# Nanobody variants against a putative HAD superfamily hydrolase

Target, a putative hydrolase of the HAD superfamily from Actinomycetes: MTGALIVFDIDGTLMDHRAAADEALDNFLRLVGTEPTPSLHNLWIRAEREHFTAWRKGKVSFTEQRRLRMADLLKTLGKTIGGEAKLDQLFELYLAEYERAWRAYPDAPPCLVELRSRGFELAALSNGNSRQQDLKLEHIGVREFFSYVLTSDSLGAAKPHREAFDRAAEALSSPSAELTYIGDDVEVDVLAARAAGWHAFHLDRFGTSHVQGRIKSLSELPALLDR

Starting nanobody (VHH), 119 residues: QVQLQESGGGLVQAGGSLRLSCAASGFDVEFSIMGWYRQAPGKEREFVAAILILGVTKYADSVKGRFTISRDNAKNTVYLQMNSLKPEDTAVYYCAALPYGSKIRFAYWGQGTQVTVSS

Co-folded model of the target and the binder:
Amino acid sequence: MTGALIVFDIDGTLMDHRAAADEALDNFLRLVGTEPTPSLHNLWIRAEREHFTAWRKGKVSFTEQRRLRMADLLKTLGKTIGGEAKLDQLFELYLAEYERAWRAYPDAPPCLVELRSRGFELAALSNGNSRQQDLKLEHIGVREFFSYVLTSDSLGAAKPHREAFDRAAEALSSPSAELTYIGDDVEVDVLAARAAGWHAFHLDRFGTSHVQGRIKSLSELPALLDR
Amino acid sequence: QVQLQESGGGLVQAGGSLRLSCAASGFDVEFSIMGWYRQAPGKEREFVAAILILGVTKYADSVKGRFTISRDNAKNTVYLQMNSLKPEDTAVYYCAALPYGSKIRFAYWGQGTQVTVSS
Repeated sequence: MTGALIVFDIDGTLMDHRAAADEALDNFLRLVGTEPTPSLHNLWIRAEREHFTAWRKGKVSFTEQRRLRMADLLKTLGKTIGGEAKLDQLFELYLAEYERAWRAYPDAPPCLVELRSRGFELAALSNGNSRQQDLKLEHIGVREFFSYVLTSDSLGAAKPHREAFDRAAEALSSPSAELTYIGDDVEVDVLAARAAGWHAFHLDRFGTSHVQGRIKSLSELPALLDR
Repeated sequence: QVQLQESGGGLVQAGGSLRLSCAASGFDVEFSIMGWYRQAPGKEREFVAAILILGVTKYADSVKGRFTISRDNAKNTVYLQMNSLKPEDTAVYYCAALPYGSKIRFAYWGQGTQVTVSS
């Protein structure tokens, strides 16, 4: 009846962000008549990481980080960058492709089905906007498994800050020591959750981490949980 | 409401030139894929030319070097400059648009303009 509460990150854990971003970039490049290449994929991912980090640190606004990503791409393509309104409209074209390309990792739905069938309660905790994350879970077909969808905007604090995990535990009406977090980012998800007193597993899909308590796929998770 | 209105068709002798215009309303041609298609009597509609977002152009092999697609974003209008016209170019020419930015994408077509090339 009452089960342990398992809490998941979304991007990189349930939703294959890299595949969605790569497909969206491919489709955007086709709209502008450019062949996709691995170097353009790498540029796009690096630009995202750099400018999201600047946004997280308060150096640029959310809109400015999007403009910088698009400007980096246009510069690499040898295209006229243009003004802010043009950058925003071009990013909206990319964003529409990205949203269309949202997909679950193949291992996510079976994992969620099994955990629910074993009596676990499930929640999501992500940095981002509540409406967007809810729509993302609906789009990839897993929203129905979650009793709670918690986000940095609804909690008023973002990972890796301890307050995000403390407020999430409060919203879930659960002691931190009884919560388990599943995330793909060592520092933002795993180490931060553990520092806040949660149990955590690192979902290391590429096998590049040496953090204790790692798994390589969600298919490994149910065997590690007692019920 | 999306509308596309073609103009500039007519009768011209082989070797001559025409410039077709497609005035668009309800969306920005700058952020859409715009194109020209044609349909000769008894034939399937065929691709002629397109201008992509950021200005890359594509042409059917049969018109390369003779036709040029361009656009004027301020007038929200797309053009097809047709030079060295041949009787085989006789067709109804249609402007087409793929406005972009939503989950539902529809191709929009104008009513067409007749081009007749006499030998």

The site is a mostly helical surface of the target. Leu31, Val32, Leu90 and Leu93 form a hydrophobic patch, bordered by the loop residues Gly33 and Lys79 and by polar helical residues such as Lys86, Gln89, Glu97 and Arg100. Numbering is sequential along each chain and follows no antibody scheme.

In the starting binder, Leu52, Ile53 and Leu54 of CDR2 cover much of this patch. From CDR1, Ile33 touches target Leu31, Phe31 lies against target Lys86, Gln89 and Leu90, and Glu30 forms a salt bridge with that same lysine. From CDR3, Tyr100 rests on target Leu93, while Arg105 sits near the like charge of target Arg100.

All structures and binding outcomes here come from computational prediction, and none is measured. Each round makes one change to the incumbent, the best design so far.

## Round 1: V56Q

V56Q yields a binder predicted to grip the target far less firmly than the starting design. Binder Val56, in CDR2, lies against target Gly33, and with glutamine there the complex has no reliable modelled arrangement. A longer, polar side chain may fit this edge poorly, or the loop may depend on valine's branched shape. The starting design remains the incumbent.

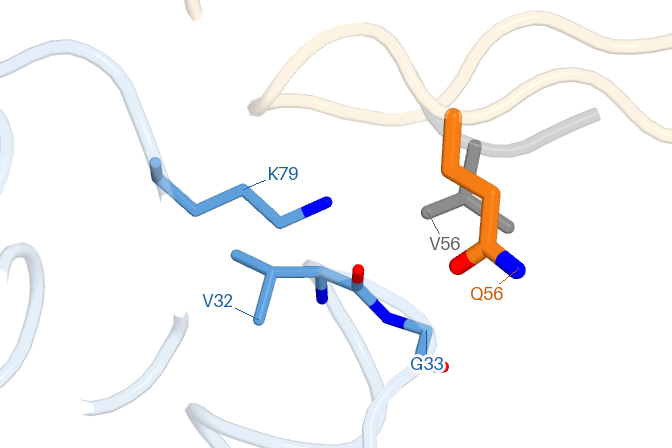
V56Q is shown near target Val32, Gly33 and Lys79, with the old side chain in gray, the new one in orange and target residues in blue. In every panel, a dashed line is a polar contact in that particular model; only those that persist from model to model count as bonds in the text.

## Round 2: I53L

In a word, the prediction for I53L is worse, and by a wide margin. Binder Ile53 nestles against target Leu31, Val32 and Leu93, and its backbone hydrogen bonds to the backbone of Leu31. The leucine variant cannot be placed on the target with confidence. Leucine has the same size and similar hydrophobicity but branches one carbon farther out, so shape probably matters here. Ile53 stays.

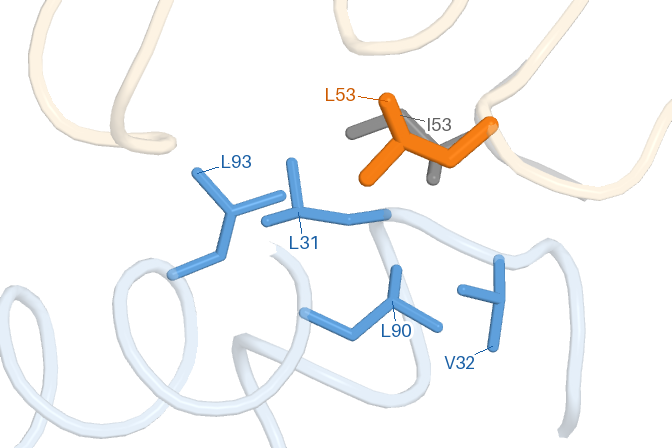
I53L is shown with target Leu31, Val32, Leu90 and Leu93.

## Round 3: I33V

Carrying I33V, the binder is expected to attach to the target more firmly. This CDR1 position touches target Leu31 both before and after the change, while binder Val56 loses its contact with target Gly33, which is evidently dispensable. The contacts do not explain the gain, though removing a methyl group may let the surfaces settle together more comfortably. The I33V variant becomes the incumbent.

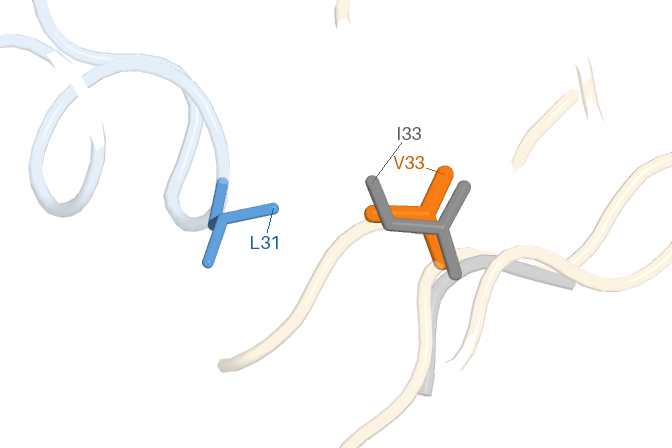
I33V is shown beside target Leu31.

## Round 4: L54K

L54K gives a binder whose modelled grip is much weaker than the incumbent's. Binder Leu54, in CDR2, sits among target Val32, Lys79 and Leu90, and no dependable binding mode emerges with lysine. The change would bring a positive charge into largely hydrophobic surroundings and close to a target lysine, and either could be costly. Leu54 is kept.

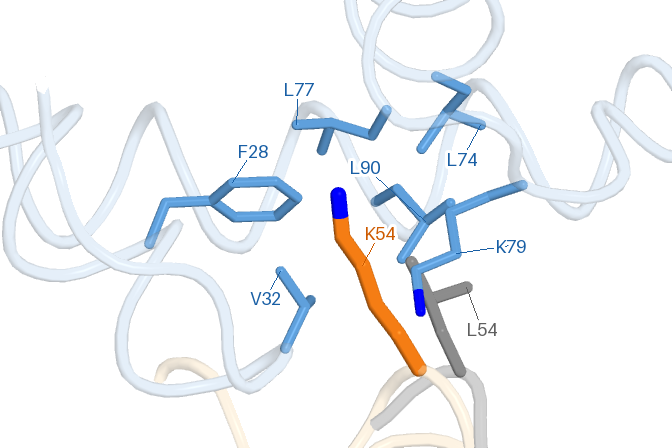
L54K is overlaid on the earlier design's pose, among target Phe28, Val32, Leu74, Leu77, Lys79 and Leu90.

## Round 5: K58N

The computed verdict on K58N, in a word, is worse. Neither lysine nor asparagine at this CDR2 position keeps a consistent contact with the target, so the interface offers no direct explanation. An indirect effect on loop conformation or overall charge is possible. The incumbent retains Lys58.

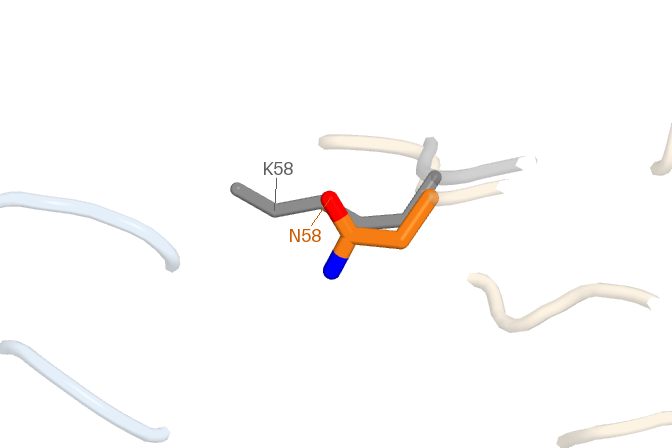
K58N is shown with no target residue near enough to draw.

## Round 6: L54W

With L54W, the binder is predicted to attach far less firmly. Leucine's fit against target Val32, Lys79 and Leu90 gives way to an uncertain placement of the whole binder. Tryptophan is largely hydrophobic but much bulkier and more rigid. Taken with the lysine result, this suggests a space suited to a medium-sized, nonpolar side chain. The change is dropped.

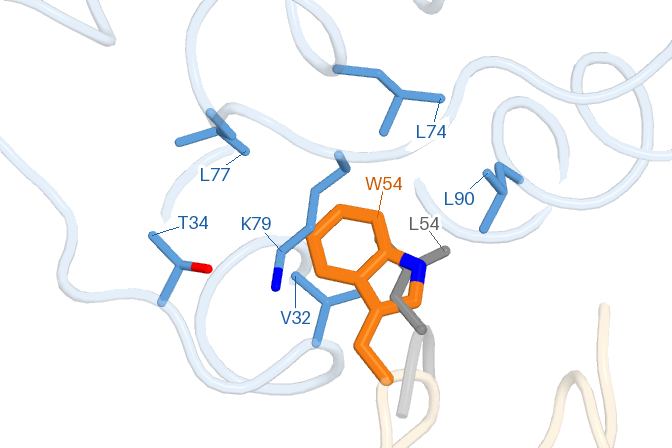
L54W is shown with target Val32, Thr34, Leu74, Leu77, Lys79 and Leu90.

## Round 7: I53F

I53F produces a binder expected to hold the target far more loosely than the incumbent does. The variant has no trustworthy pose from which to read new contacts. An aromatic ring may not fit where isoleucine meets target Leu31, Val32 and Leu93, and could strain the backbone hydrogen bond. Both leucine and phenylalanine lack isoleucine's branch at the beta carbon, which again points to shape. Ile53 remains.

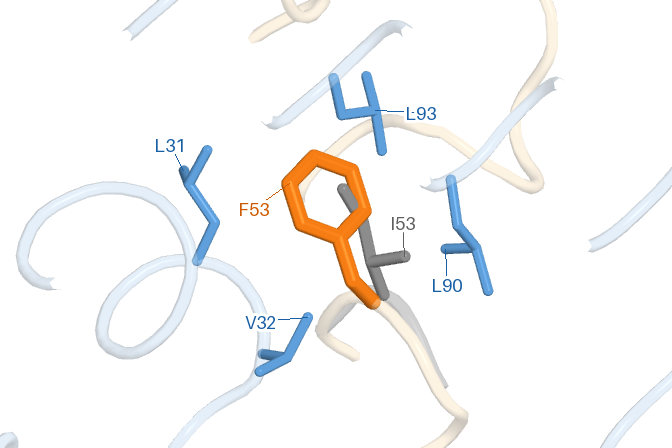
I53F is shown against target Leu31, Val32, Leu90 and Leu93.

## Round 8: K103S

Summed up in a word, the predicted effect of K103S is neutral. Binder Lys103, in CDR3, has no persistent target contact in the incumbent, and serine gains none. The long side chain and its charge seem to matter little in this background. With no clear advantage to serine, the incumbent stands.

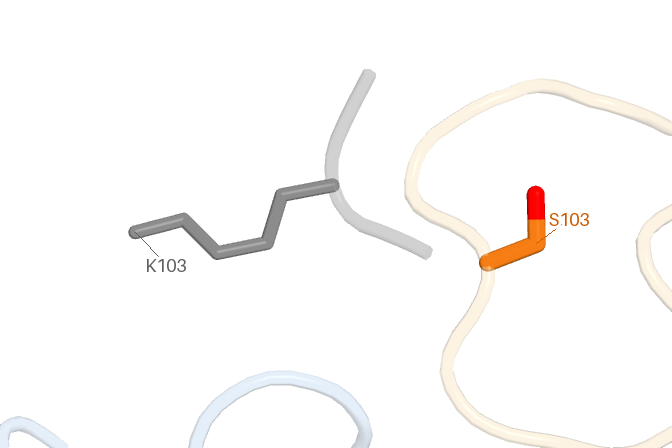
K103S is shown with the old binder overlaid on the new pose and no target residue within drawing range.

## Round 9: V33M

Carrying V33M, the binder is modelled as attaching much less firmly. Binder Val33 rests on target Leu31, whereas the methionine variant finds no convincing position on the target. Valine outperforms isoleucine here and the longer methionine falls far behind valine, so room at this position is probably limited. Val33 is carried forward.

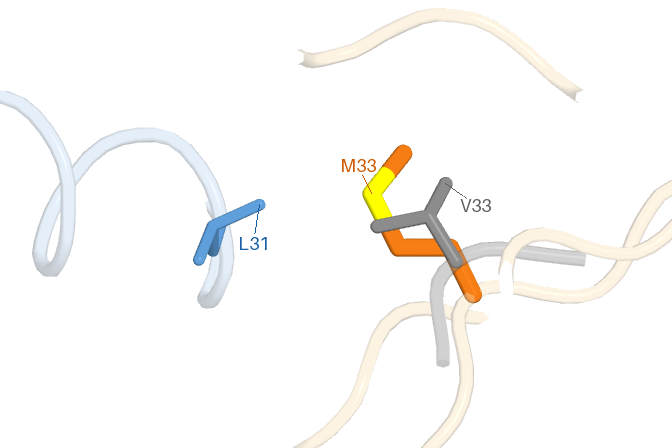
V33M is shown next to target Leu31.

## Round 10: L52F

L52F yields a binder predicted to grip the target more firmly than the incumbent. In CDR2, Phe52 keeps leucine's contacts with target Leu31 and Val32 and extends to Gly33. Elsewhere, binder Ser102 gains a backbone hydrogen bond to target Glu97, and binder Ile53 loses touch with target Leu93.

Glycine leaves its backbone exposed, and a flat ring may cover that stretch better than leucine can. The new incumbent carries I33V+L52F.

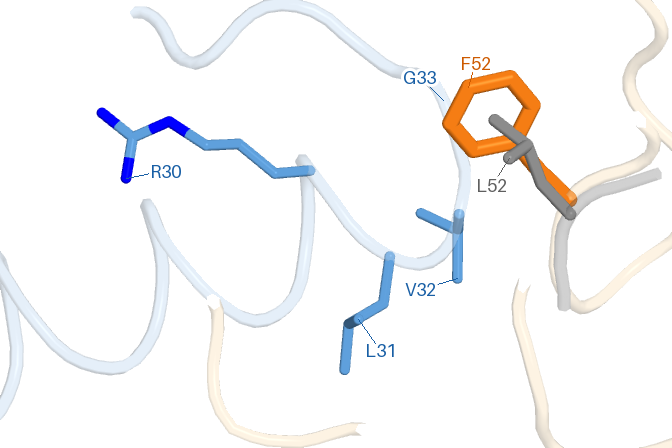
L52F is shown along target Arg30, Leu31, Val32 and Gly33.

## Round 11: F52A

Put briefly, the prediction for F52A is far worse. Alanine reaches only target Val32, giving up the ring's contacts with Leu31 and Gly33. The binder also loses a contact between its Phe31 and target Leu93, along with the hydrogen bond from its Ser102 to target Glu97. Bulk at position 52 appears both to cover the patch and to help seat the other loops. Phe52 stays.

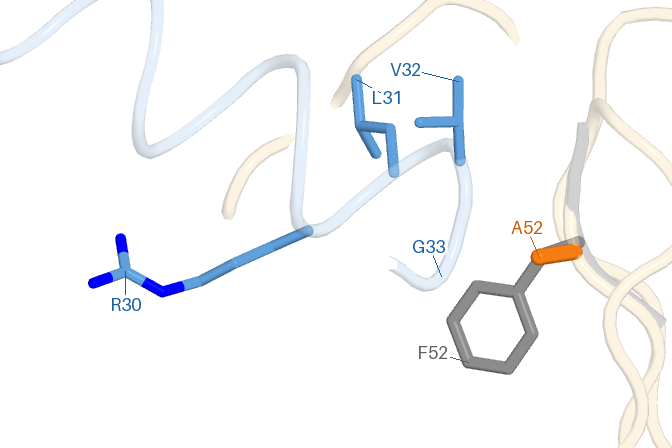
F52A is shown with target Arg30, Leu31, Val32 and Gly33.

## Round 12: S102Y

With S102Y, the binder is expected to attach about as firmly as before. Ser102, in CDR3, makes a backbone hydrogen bond to target Glu97, while tyrosine only grazes that residue. The large ring seems to find little to engage, and the hydrogen bond does not look essential. The incumbent keeps serine.

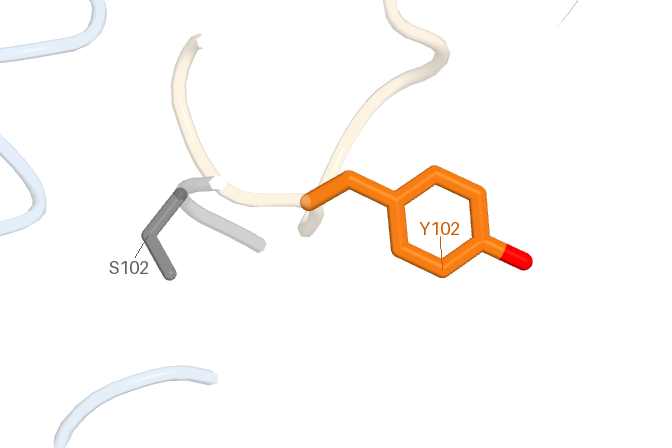
S102Y is shown with the old binder superposed on the new pose and no target residue close enough to appear.

## Round 13: P99A

P99A gives a binder with a firmer computed grip than the incumbent's. Neither proline nor alanine at this CDR3 position steadily touches the target, but the surrounding contacts shift. Target Glu97 gains a hydrogen bond from binder Tyr100 and a salt bridge with binder Arg105, and loses its bond to binder Ser102. Binder Phe31 also comes away from target Leu93.

Proline restricts the backbone, so replacing it plausibly lets CDR3 present its polar side chains to the glutamate. The incumbent now carries I33V+L52F+P99A.

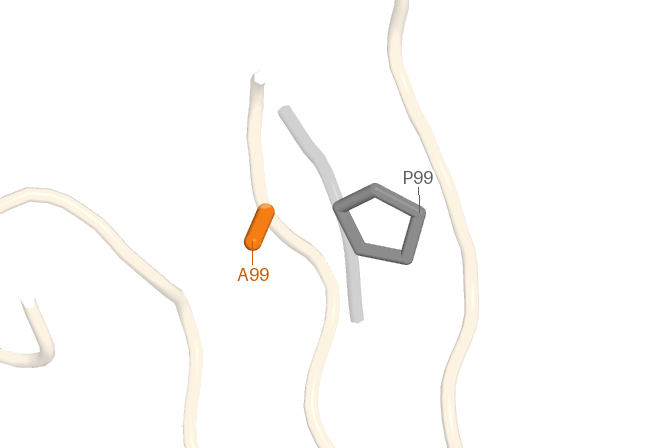
P99A is shown without target residues, as none lies near enough.

## Round 14: F52W

One word covers the prediction for F52W: worse. Tryptophan keeps the contacts with target Leu31, Val32 and Gly33 and adds a hydrogen bond to the backbone of target Arg30. Binder Leu98 also comes to rest on target Leu31. These added contacts do not account for the decline, although the larger ring may carry a cost in fit. Phe52 is retained.

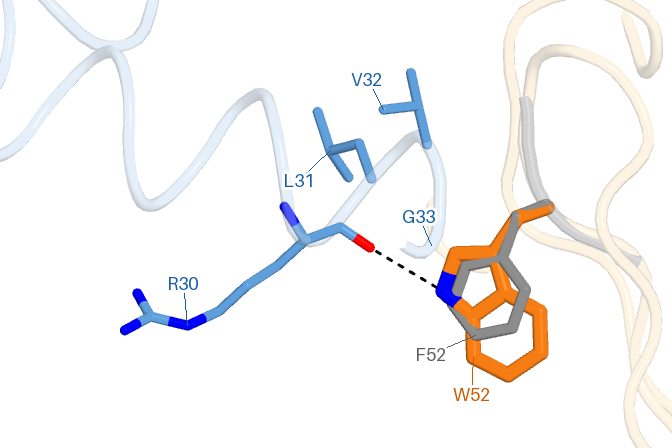
F52W is shown beside target Arg30, Leu31, Val32 and Gly33.

## I33V+L52F+P99A

The best design overall carries I33V+L52F+P99A. It is predicted to bind far better than the starting design, with moderate confidence in the modelled interface.

Final sequence: QVQLQESGGGLVQAGGSLRLSCAASGFDVEFSVMGWYRQAPGKEREFVAAIFILGVTKYADSVKGRFTISRDNAKNTVYLQMNSLKPEDTAVYYCAALAYGSKIRFAYWGQGTQVTVSS

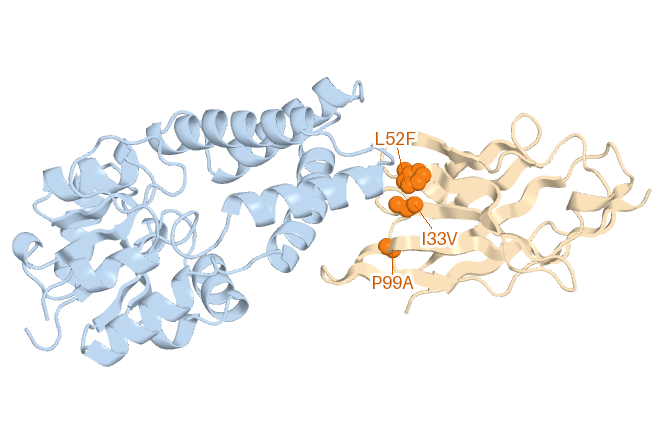
The whole final complex is shown with the target in pale blue, the binder in pale orange and the side chains that differ from the start as orange spheres.

## What the target wants from a binder

The predictions favor closely fitted hydrophobic side chains around target Leu31 and Val32. On the binder, that means a compact valine at 33, phenylalanine at 52, beta-branched isoleucine at 53 with its backbone hydrogen bond, and leucine at 54. Binder Phe31 extends the interface over target Lys86, Gln89 and Leu90, though no round tests it.

In CDR3, they favor alanine over proline at 99, with Tyr100 lying on target Leu31, Leu93 and Ala96, and both Tyr100 and Arg105 engaging target Glu97. Binder positions 102 and 103 each tolerate the one change tried, although Lys103 touches target Ala96 in the final model.

The predictions disfavor longer side chains at binder position 33, alanine or tryptophan at 52, leucine or phenylalanine at 53, and positive charge or great bulk at 54. They also prefer Val56 to glutamine and Lys58 to asparagine. Hydrophobicity alone appears insufficient on this patch, where even a shifted branch point can sharply weaken predicted binding.